# Tuning a minibinder against a DUF1071 protein

The starting design is a helical minibinder of 94 residues that rests mainly on its second and fourth helices against its target, a DUF1071 domain-containing protein. All structures and binding effects here are computed, not measured.

Target sequence: MSKSKSVFETLNSINVNDKVEKKNNLTYLSWAWAWAEVKKNYPTATYTIYENVDGMFYHTDNRSAWVKTGVTIEGIEHIEYLPIMDFRNNSILMDKLSSVDVNKTIQRSLTKAIARHGLGLYVYAGEDLPSTGMSAVASKPVPKKPVKTKANPKPSLVETHINLEIGDDNWEKVMKYVIANKSKGLKAIGEQLSTKYKMSTVVKKEIAKSI

Starting binder: GGLSEEEELEEGKAFKASLIQRLDDLLKQYKDNKDIVSALKMSKRAAKKIGPSKIDPNTQLYLDIYFEEIEEEKGNERKVLNALLDMLMYMIDI

Backbone model:
């Protein structure tokens, strides 16, 4: 057997310059092309669009929303959380949220999850590509409002989530989140916290007391 | 209560310099892993593009968390790469 290349090495080496699309001076990679390229290299690859407790593809704090998606290649899942935003990178309020907004955000979230696997990552990082003439592949044009960046704090502590203990540095922050969002219910809060924290039964019960 | 806007800007400038130095230290530490080096070079470019005014206290907290995970995963380069990719994707969106 030949020595296998990592998924990251294989996908990161693919030149995607001629597949880059531009819209409103933003540079991005199409979900359809990115997924096809993944499946060509890794036919068993899958994706997941995580649902909230009500079976919807968005997750919400009752003011704004985000999606959670994952792409699994060769047994490794990369998860991407992406706020649902308008073209100015402002959160779309829940009373204005449409299924079109959710679907577009899902596709972008899945494509960014694929970028975590290596495919087209340099496009998102705004890397200047030597000899390609990619002057239009710029850093993400971000309107300069000090808006909440991409909704939740999103450290993805792969395999070793932060161990949450009552009274540790993170406990106060978690309890502030729980109290502010208690109307969402225990399941929704627990799902979101579980994306960042490893929680014992004791910790889960203590959080539940505040809901 | 928070820092004044002037104090937050100075904290952001200091943090940005530390961020770039920490990435340079990781480049030395992982020089023999081409995937980690590639991700670190992208991270350094992303970090240089972040204006200091966008490195507010919450951003500093999250970047510190990513660096802590990278350090905790020392000895498992697949996990180091994953933690680094998480930080890179976060920085891209700042």
């Amino acid at each position: 057997m030949s020595k296998s290349k990592s998924v990251f090495e294989t996908l990161n080496s693919i030149n995607v310059n001629d597949k880059v699309e531009k819209k409103n001076n933003l540079t991005y990679l199409s979900w359809a092309w990115a997924w096809a390229e993944v499946k060509k290299n890794y036919p068993t690859a899958t994706y997941t669009i995580y649902e909230n407790v009500d079976g919807m593809f968005y997750h919400t704090d009752n003011r704004s929303a985000w999606v959670k998606t994952g792409v699994t290649i060769e047994g490794i899942e990369h998860i991407e959380y992406l706020p649902i935003m308008d073209f100015r990178n402002n959160s779309i309020l829940m009373d204005k949220l449409s299924s079109v907004d959710v679907n577009k955000t899902i596709q972008r979230s899945l494509t960014k999850a694929i970028a975590r696997h290596g495919l087209g990552l340099y496009v998102y990082a705004g890397e200047d590509l030597p000899s390609t003439g990619m002057s239009a592949v710029a850093s993400k044009p971000v309107p300069k409002k000090p808006v909440k960046t991409k909704a939740n704090p999103k450290p993805s502590l792969v395999e070793t989530h932060i161990n949450l203990e009552i009274g540790d540095d993170n406990w106060e922050k978690v309890m502030k989140y729980v109290i502010a969002n208690k109307s969402k219910g225990l399941k929704a809060i627990g799902e979101q916290l579980s994306t960042k924290y490893k929680m014992s039964t004791v910790v889960k019960k203590e959080i539940a007391k505040s809901i | 209560g928070g820092l004044s806007e002037e104090e937050e800007l100075e904290e952001g400038k200091a943090f940005k310099a530390s961020l770039i130095q920490r990435l340079d230290d990781l480049l030395k530490q992982y020089k023999d892993n081409k995937d980690i080096v590639s991700a670190l070079k992208m991270s350094k470019r992303a970090a240089k593009k972040i204006g200091p005014s966008k490195i507010d206290p919450n951003t500093q907290l999250y970047l510190d968390i990513y660096f802590e995970e990278i350090e905790e995963e020392k000895g498992n380069e697949r996990k180091v790469l994953n933690a680094l990719l998480d930080m890179l994707m976060y920085m891209i969106d700042i």

On binder helix 2, Asp35 and Ser38 hydrogen-bond to the target's Ser6 and Asn12, while Met42 lies against target Leu121, Tyr122 and Ala125. On helix 4, Leu81 and Leu85 cover target Phe8, and Leu88, Met89 and Ile92 continue the hydrophobic stripe. Beside them, Asp86 and Asp93 form salt bridges with target Arg116 and Lys112.

Each variant mutates the best binder so far, called the parent.

## Asp35 to Thr

With Thr35 in place, the binder is predicted to hold the target more loosely. Asp35 hydrogen-bonds to target Ser6 and touches Phe8 and Glu9. Threonine removes a negative charge near Glu9, which looks helpful, but the variant has no reliable pose. The Ser6 bond may outweigh that repulsion, and Asp35 stays.

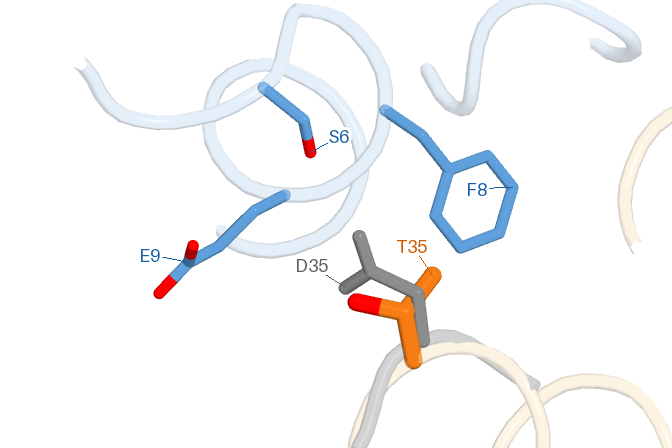
Asp35 to Thr near target Ser6, Phe8 and Glu9, with the old side chain gray, the new one orange and target residues blue. In every panel, a dashed line is a polar contact in that particular model; some don't hold up in repeat predictions, and the text doesn't count them.

## Leu85 to Arg

In the Arg85 variant, computed binding is weaker than in the parent. Leu85 sits against target Phe8, and no dependable pose emerges with arginine. Burying a charge in this hydrophobic patch is probably costly, and the mutation is dropped.

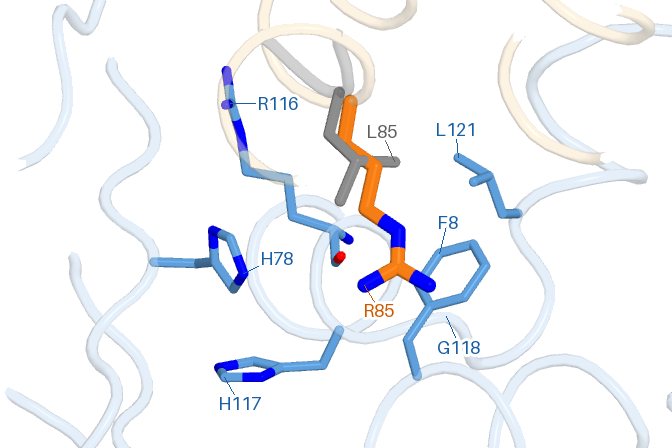
Leu85 to Arg, overlaid on the parent's pose near target Phe8, Arg116 and Leu121.

## Tyr90 to Arg

The Arg90 complex is modelled as less tight than the parent's. Tyr90, on helix 4, has no steady target contact, and the variant cannot be placed confidently, so contacts do not explain the loss. Tyrosine stays.

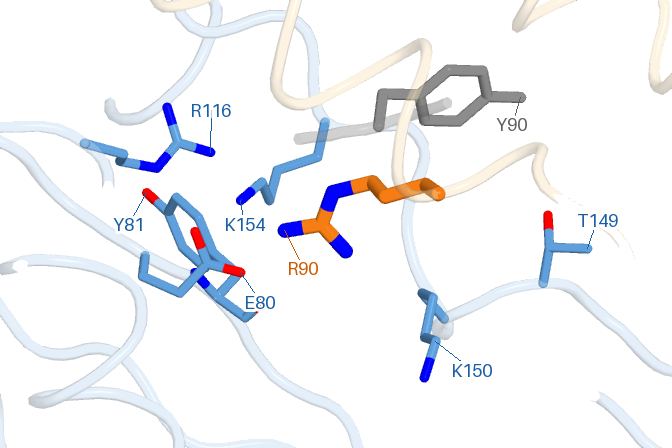
Tyr90 to Arg, overlaid on the parent's pose near target Glu80, Tyr81 and Arg116.

## Glu69 to Ala

Once Ala69 is introduced, the binder is expected to grip more tightly. Neither side chain at this helix 3 position touches the target steadily, but the pose shifts. Shedding charge or bulk may help indirectly. This variant becomes the parent.

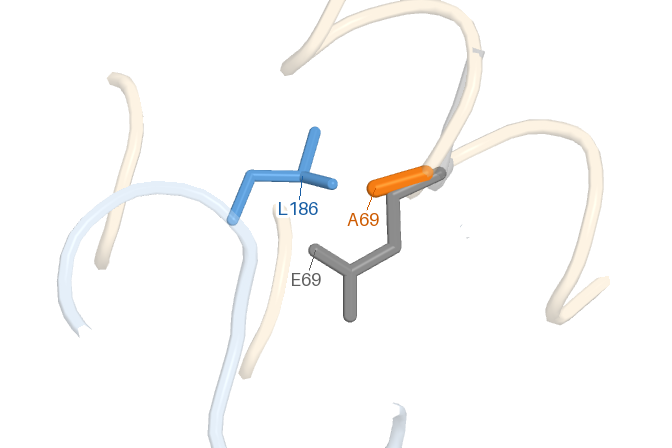
Glu69 to Ala near target Leu186, with the old binder laid onto the new pose.

## Ala69 to Leu

In the Leu69 variant, predicted binding is far weaker than in the parent. Ala69 has no stable contact to lose, and leucine yields no trustworthy pose. Since alanine beats both glutamate and leucine, small size may be what matters. Ala69 remains.

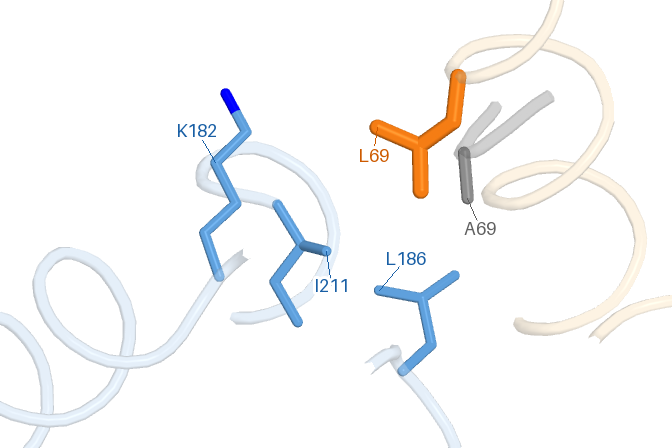
Ala69 to Leu, overlaid on the parent's pose near target Lys182, Leu186 and Ile211.

## Asp35 to Asn

The Asn35 complex is computed to be much looser than the parent's. Asparagine keeps roughly aspartate's shape without its charge, yet the pose becomes uncertain. Perhaps target Ser6 needs the carboxylate, a stronger hydrogen-bond acceptor, which would also fit the threonine result. The parent stands.

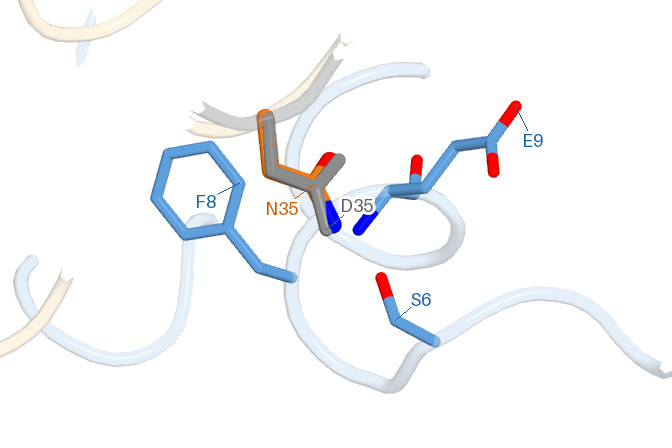
Asp35 to Asn, overlaid on the parent's pose near target Ser6, Phe8 and Glu9.

## Leu81 to Tyr

With Tyr81, the binder is predicted to bind far more loosely. Leu81, on helix 4, nestles against target Phe8, whereas the variant finds no convincing pose. Tyrosine's ring and hydroxyl may be too bulky or polar here, and leucine is kept.

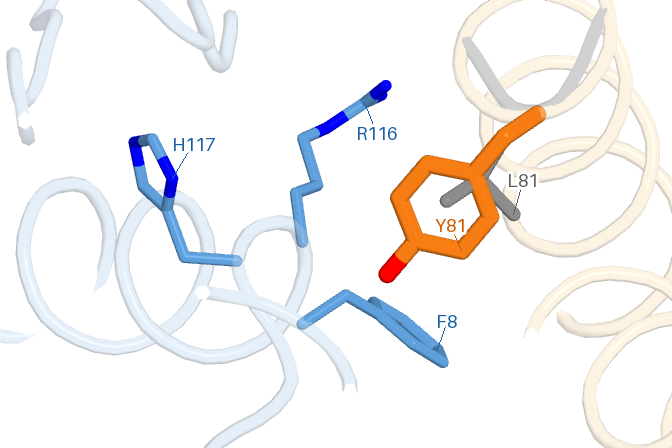
Leu81 to Tyr, overlaid on the parent's pose near target Phe8, Arg116 and His117.

## Asp35 to Met and Lys54 to Arg

In this double variant, modelled binding is much weaker than in the parent, with no reliable pose. Methionine cannot reproduce aspartate's hydrogen bond to target Ser6, while binder Lys54 lies in a loop without steady target contact. Earlier results make position 35 the likelier cause, though the effects are not separated. Both mutations are dropped.

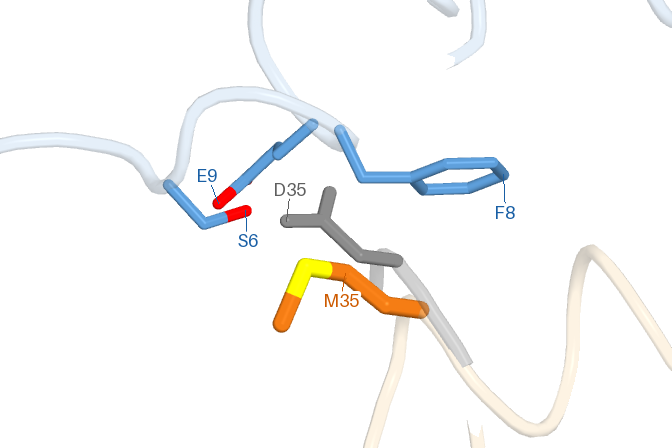
Asp35 to Met beside target Ser6, Phe8 and Glu9.

## Tyr66 to Asn

The Asn66 complex is predicted to be tighter than the parent's. Tyr66, on helix 3, has no steady target partner, and asparagine only grazes target Lys205. The pose shifts, however: binder Leu61 meets target Leu186 and Lys187, and binder Ala69 meets Thr201, while binder Lys49 loses its hydrogen bond to the target's Gly126 backbone. Removing the ring may let helix 3 settle closer. Asn66 carries forward.

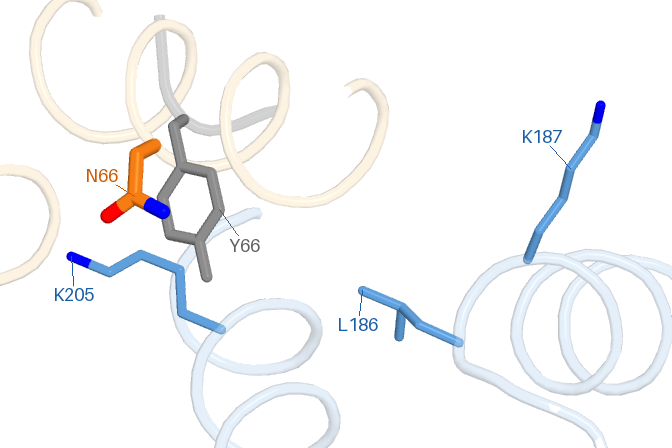
Tyr66 to Asn with target Leu186, Lys187 and Lys205.

## Arg78 to Gln

With Gln78 in place, the binder's computed hold is tighter. Both side chains lean from helix 4 onto target Ile76, and a shift in pose separates binder Ala69 from target Thr201. These contacts offer no clear reason for the gain. Gln78 joins the parent.

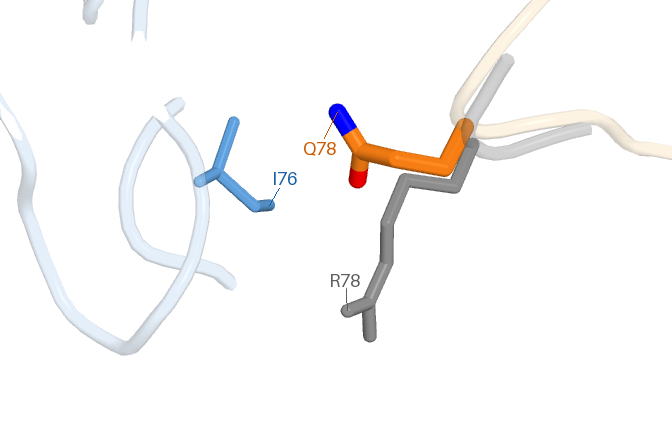
Arg78 to Gln beside target Ile76.

## Asp86 to Glu

In the Glu86 variant, expected binding is weaker than in the parent. By now, Asp86 forms salt bridges with both target Arg116 and Lys205. Glutamate keeps only the Arg116 bridge as the pose moves, suggesting that its extra carbon misplaces the charge. Asp86 stays.

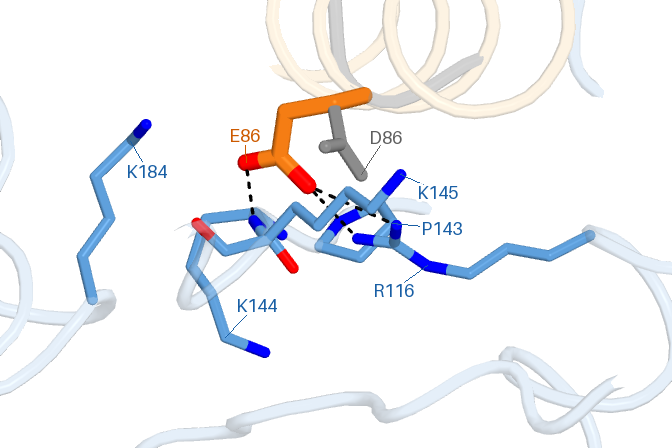
Asp86 to Glu near target Arg116, Lys144 and Lys184, with the old binder laid onto the new pose.

## Leu85 to Ile

The Ile85 complex is modelled as tighter than the parent's. Isoleucine keeps leucine's contact with target Phe8 and also reaches His78 and Arg116. In the shifted pose, binder Asp35 gains contact with target Glu9, and binder Met42 leaves target Glu127. Branching nearer the backbone seems to fit this patch better while preserving the hydrophobic character that arginine gives up. Ile85 is kept.

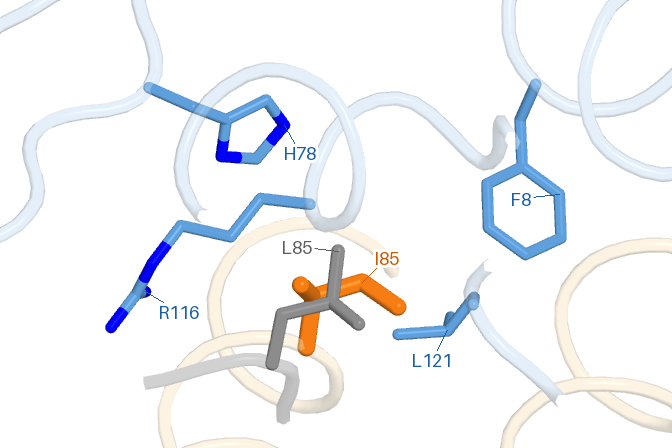
Leu85 to Ile among target Phe8, His78, Arg116 and Leu121.

## Gly2 to Pro and Ala46 to Val

With both mutations, the binder is predicted to bind more tightly. The pose shifts, and Val46 on helix 2 reaches target Ala125, where alanine has no steady contact. Position 2, in a loop, engages the target in neither form. The added hydrophobic contact is a plausible cause, but neither mutation is tested alone. Both carry forward.

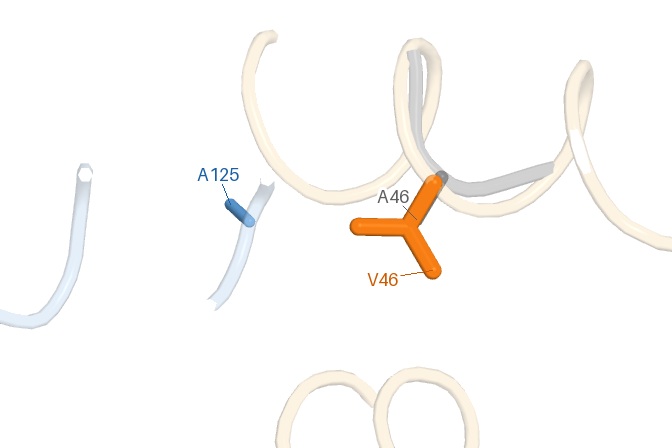
Ala46 to Val beside target Ala125.

## Leu61 to Ala

In the Ala61 variant, computed binding is about as strong as in the parent. Leu61, on helix 3, touches target Leu186. After a shift, alanine touches Leu186 and Lys187, and binder Tyr62 also meets Leu186, perhaps compensating for the lost bulk. The parent keeps Leu61.

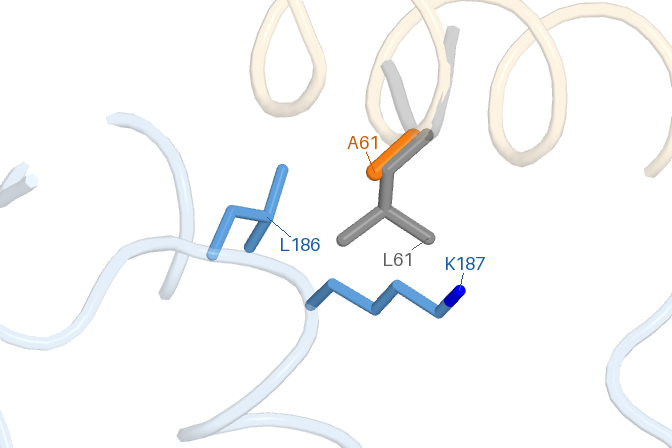
Leu61 to Ala beside target Leu186 and Lys187.

## Asp25 to Ala and Ser38 to Thr

This complex is expected to be about as tight as the parent's. Position 25, on helix 1, has no steady target contact either way. As the pose shifts, Thr38 trades serine's hydrogen bond to target Asn12 for packing against Phe8, possibly an even exchange, though the paired mutations leave that open. Neither is kept.

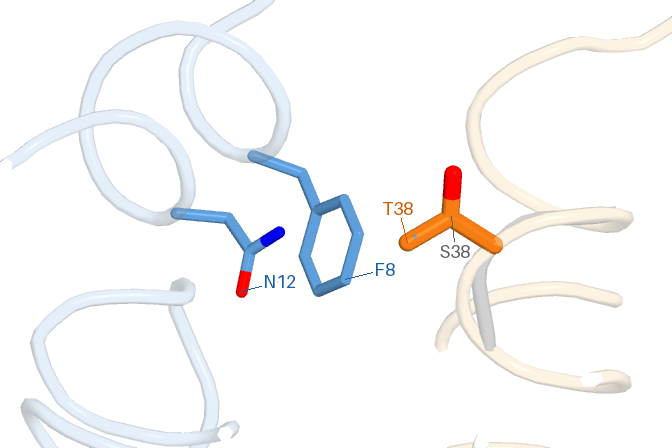
Ser38 to Thr near target Phe8 and Asn12, with the old binder laid onto the new pose.

## Glu72 to Phe

With Phe72, the binder is predicted to hold the target far more loosely. Glu72, on helix 3, hydrogen-bonds to target Thr201. Phenylalanine cannot, and instead lies against target Val100, Asn103 and Lys104 in a different pose. Swapping a polar anchor for a hydrophobic ring may encourage a poorer arrangement. Glu72 stays.

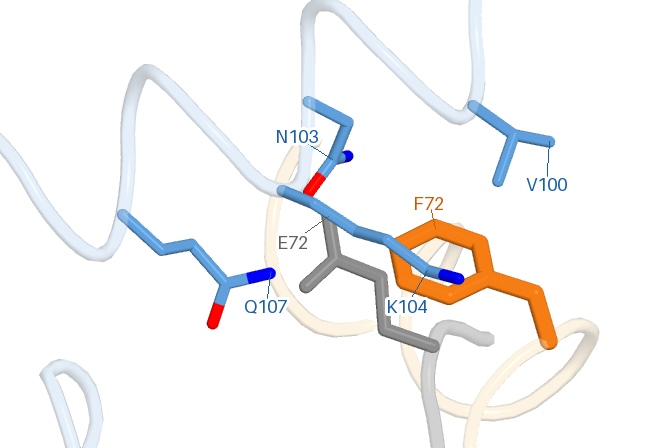
Glu72 to Phe near target Val100, Asn103 and Lys104, with the old binder laid onto the new pose.

## What this target wants from a binder

The best design combines Gly2 to Pro, Ala46 to Val, Tyr66 to Asn, Glu69 to Ala, Arg78 to Gln and Leu85 to Ile. Its predicted binding is far better than the starting design's, and its interface is modelled with confidence.

Final binder: GPLSEEEELEEGKAFKASLIQRLDDLLKQYKDNKDIVSALKMSKRVAKKIGPSKIDPNTQLYLDINFEAIEEEKGNEQKVLNALIDMLMYMIDI

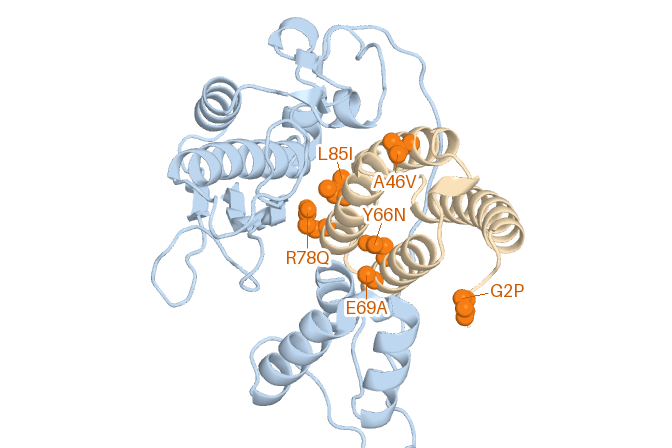
The final complex, with the target pale blue, the binder pale orange and side chains that differ from the start as orange spheres.

The predictions favor a hydrophobic face on helices 2 and 4. Binder Leu81 and Ile85 cover target Phe8, while binder Met42, Val46, Leu88 and Ile92 cover the patch around target Leu121 and Ala125. Aliphatic side chains suit the Phe8 site, where tyrosine at 81 and arginine at 85 both fare poorly.

Around that face, they favor precisely placed acids: Asp35 for target Ser6, Glu72 for target Thr201, and Asp86 between target Arg116 and Lys205. Binder Asp93 also pairs with target Lys112, though no variant tests it. On helix 3, the compact Asn66 and Ala69 are preferred, perhaps because they let it approach the target, and on helix 4 glutamine beats arginine at 78. Position 61, and possibly 38, is more forgiving.

The changes to avoid, by these predictions, are bulk at 69, an aromatic ring at 72, and even conservative replacements of the aspartates at 35 and 86.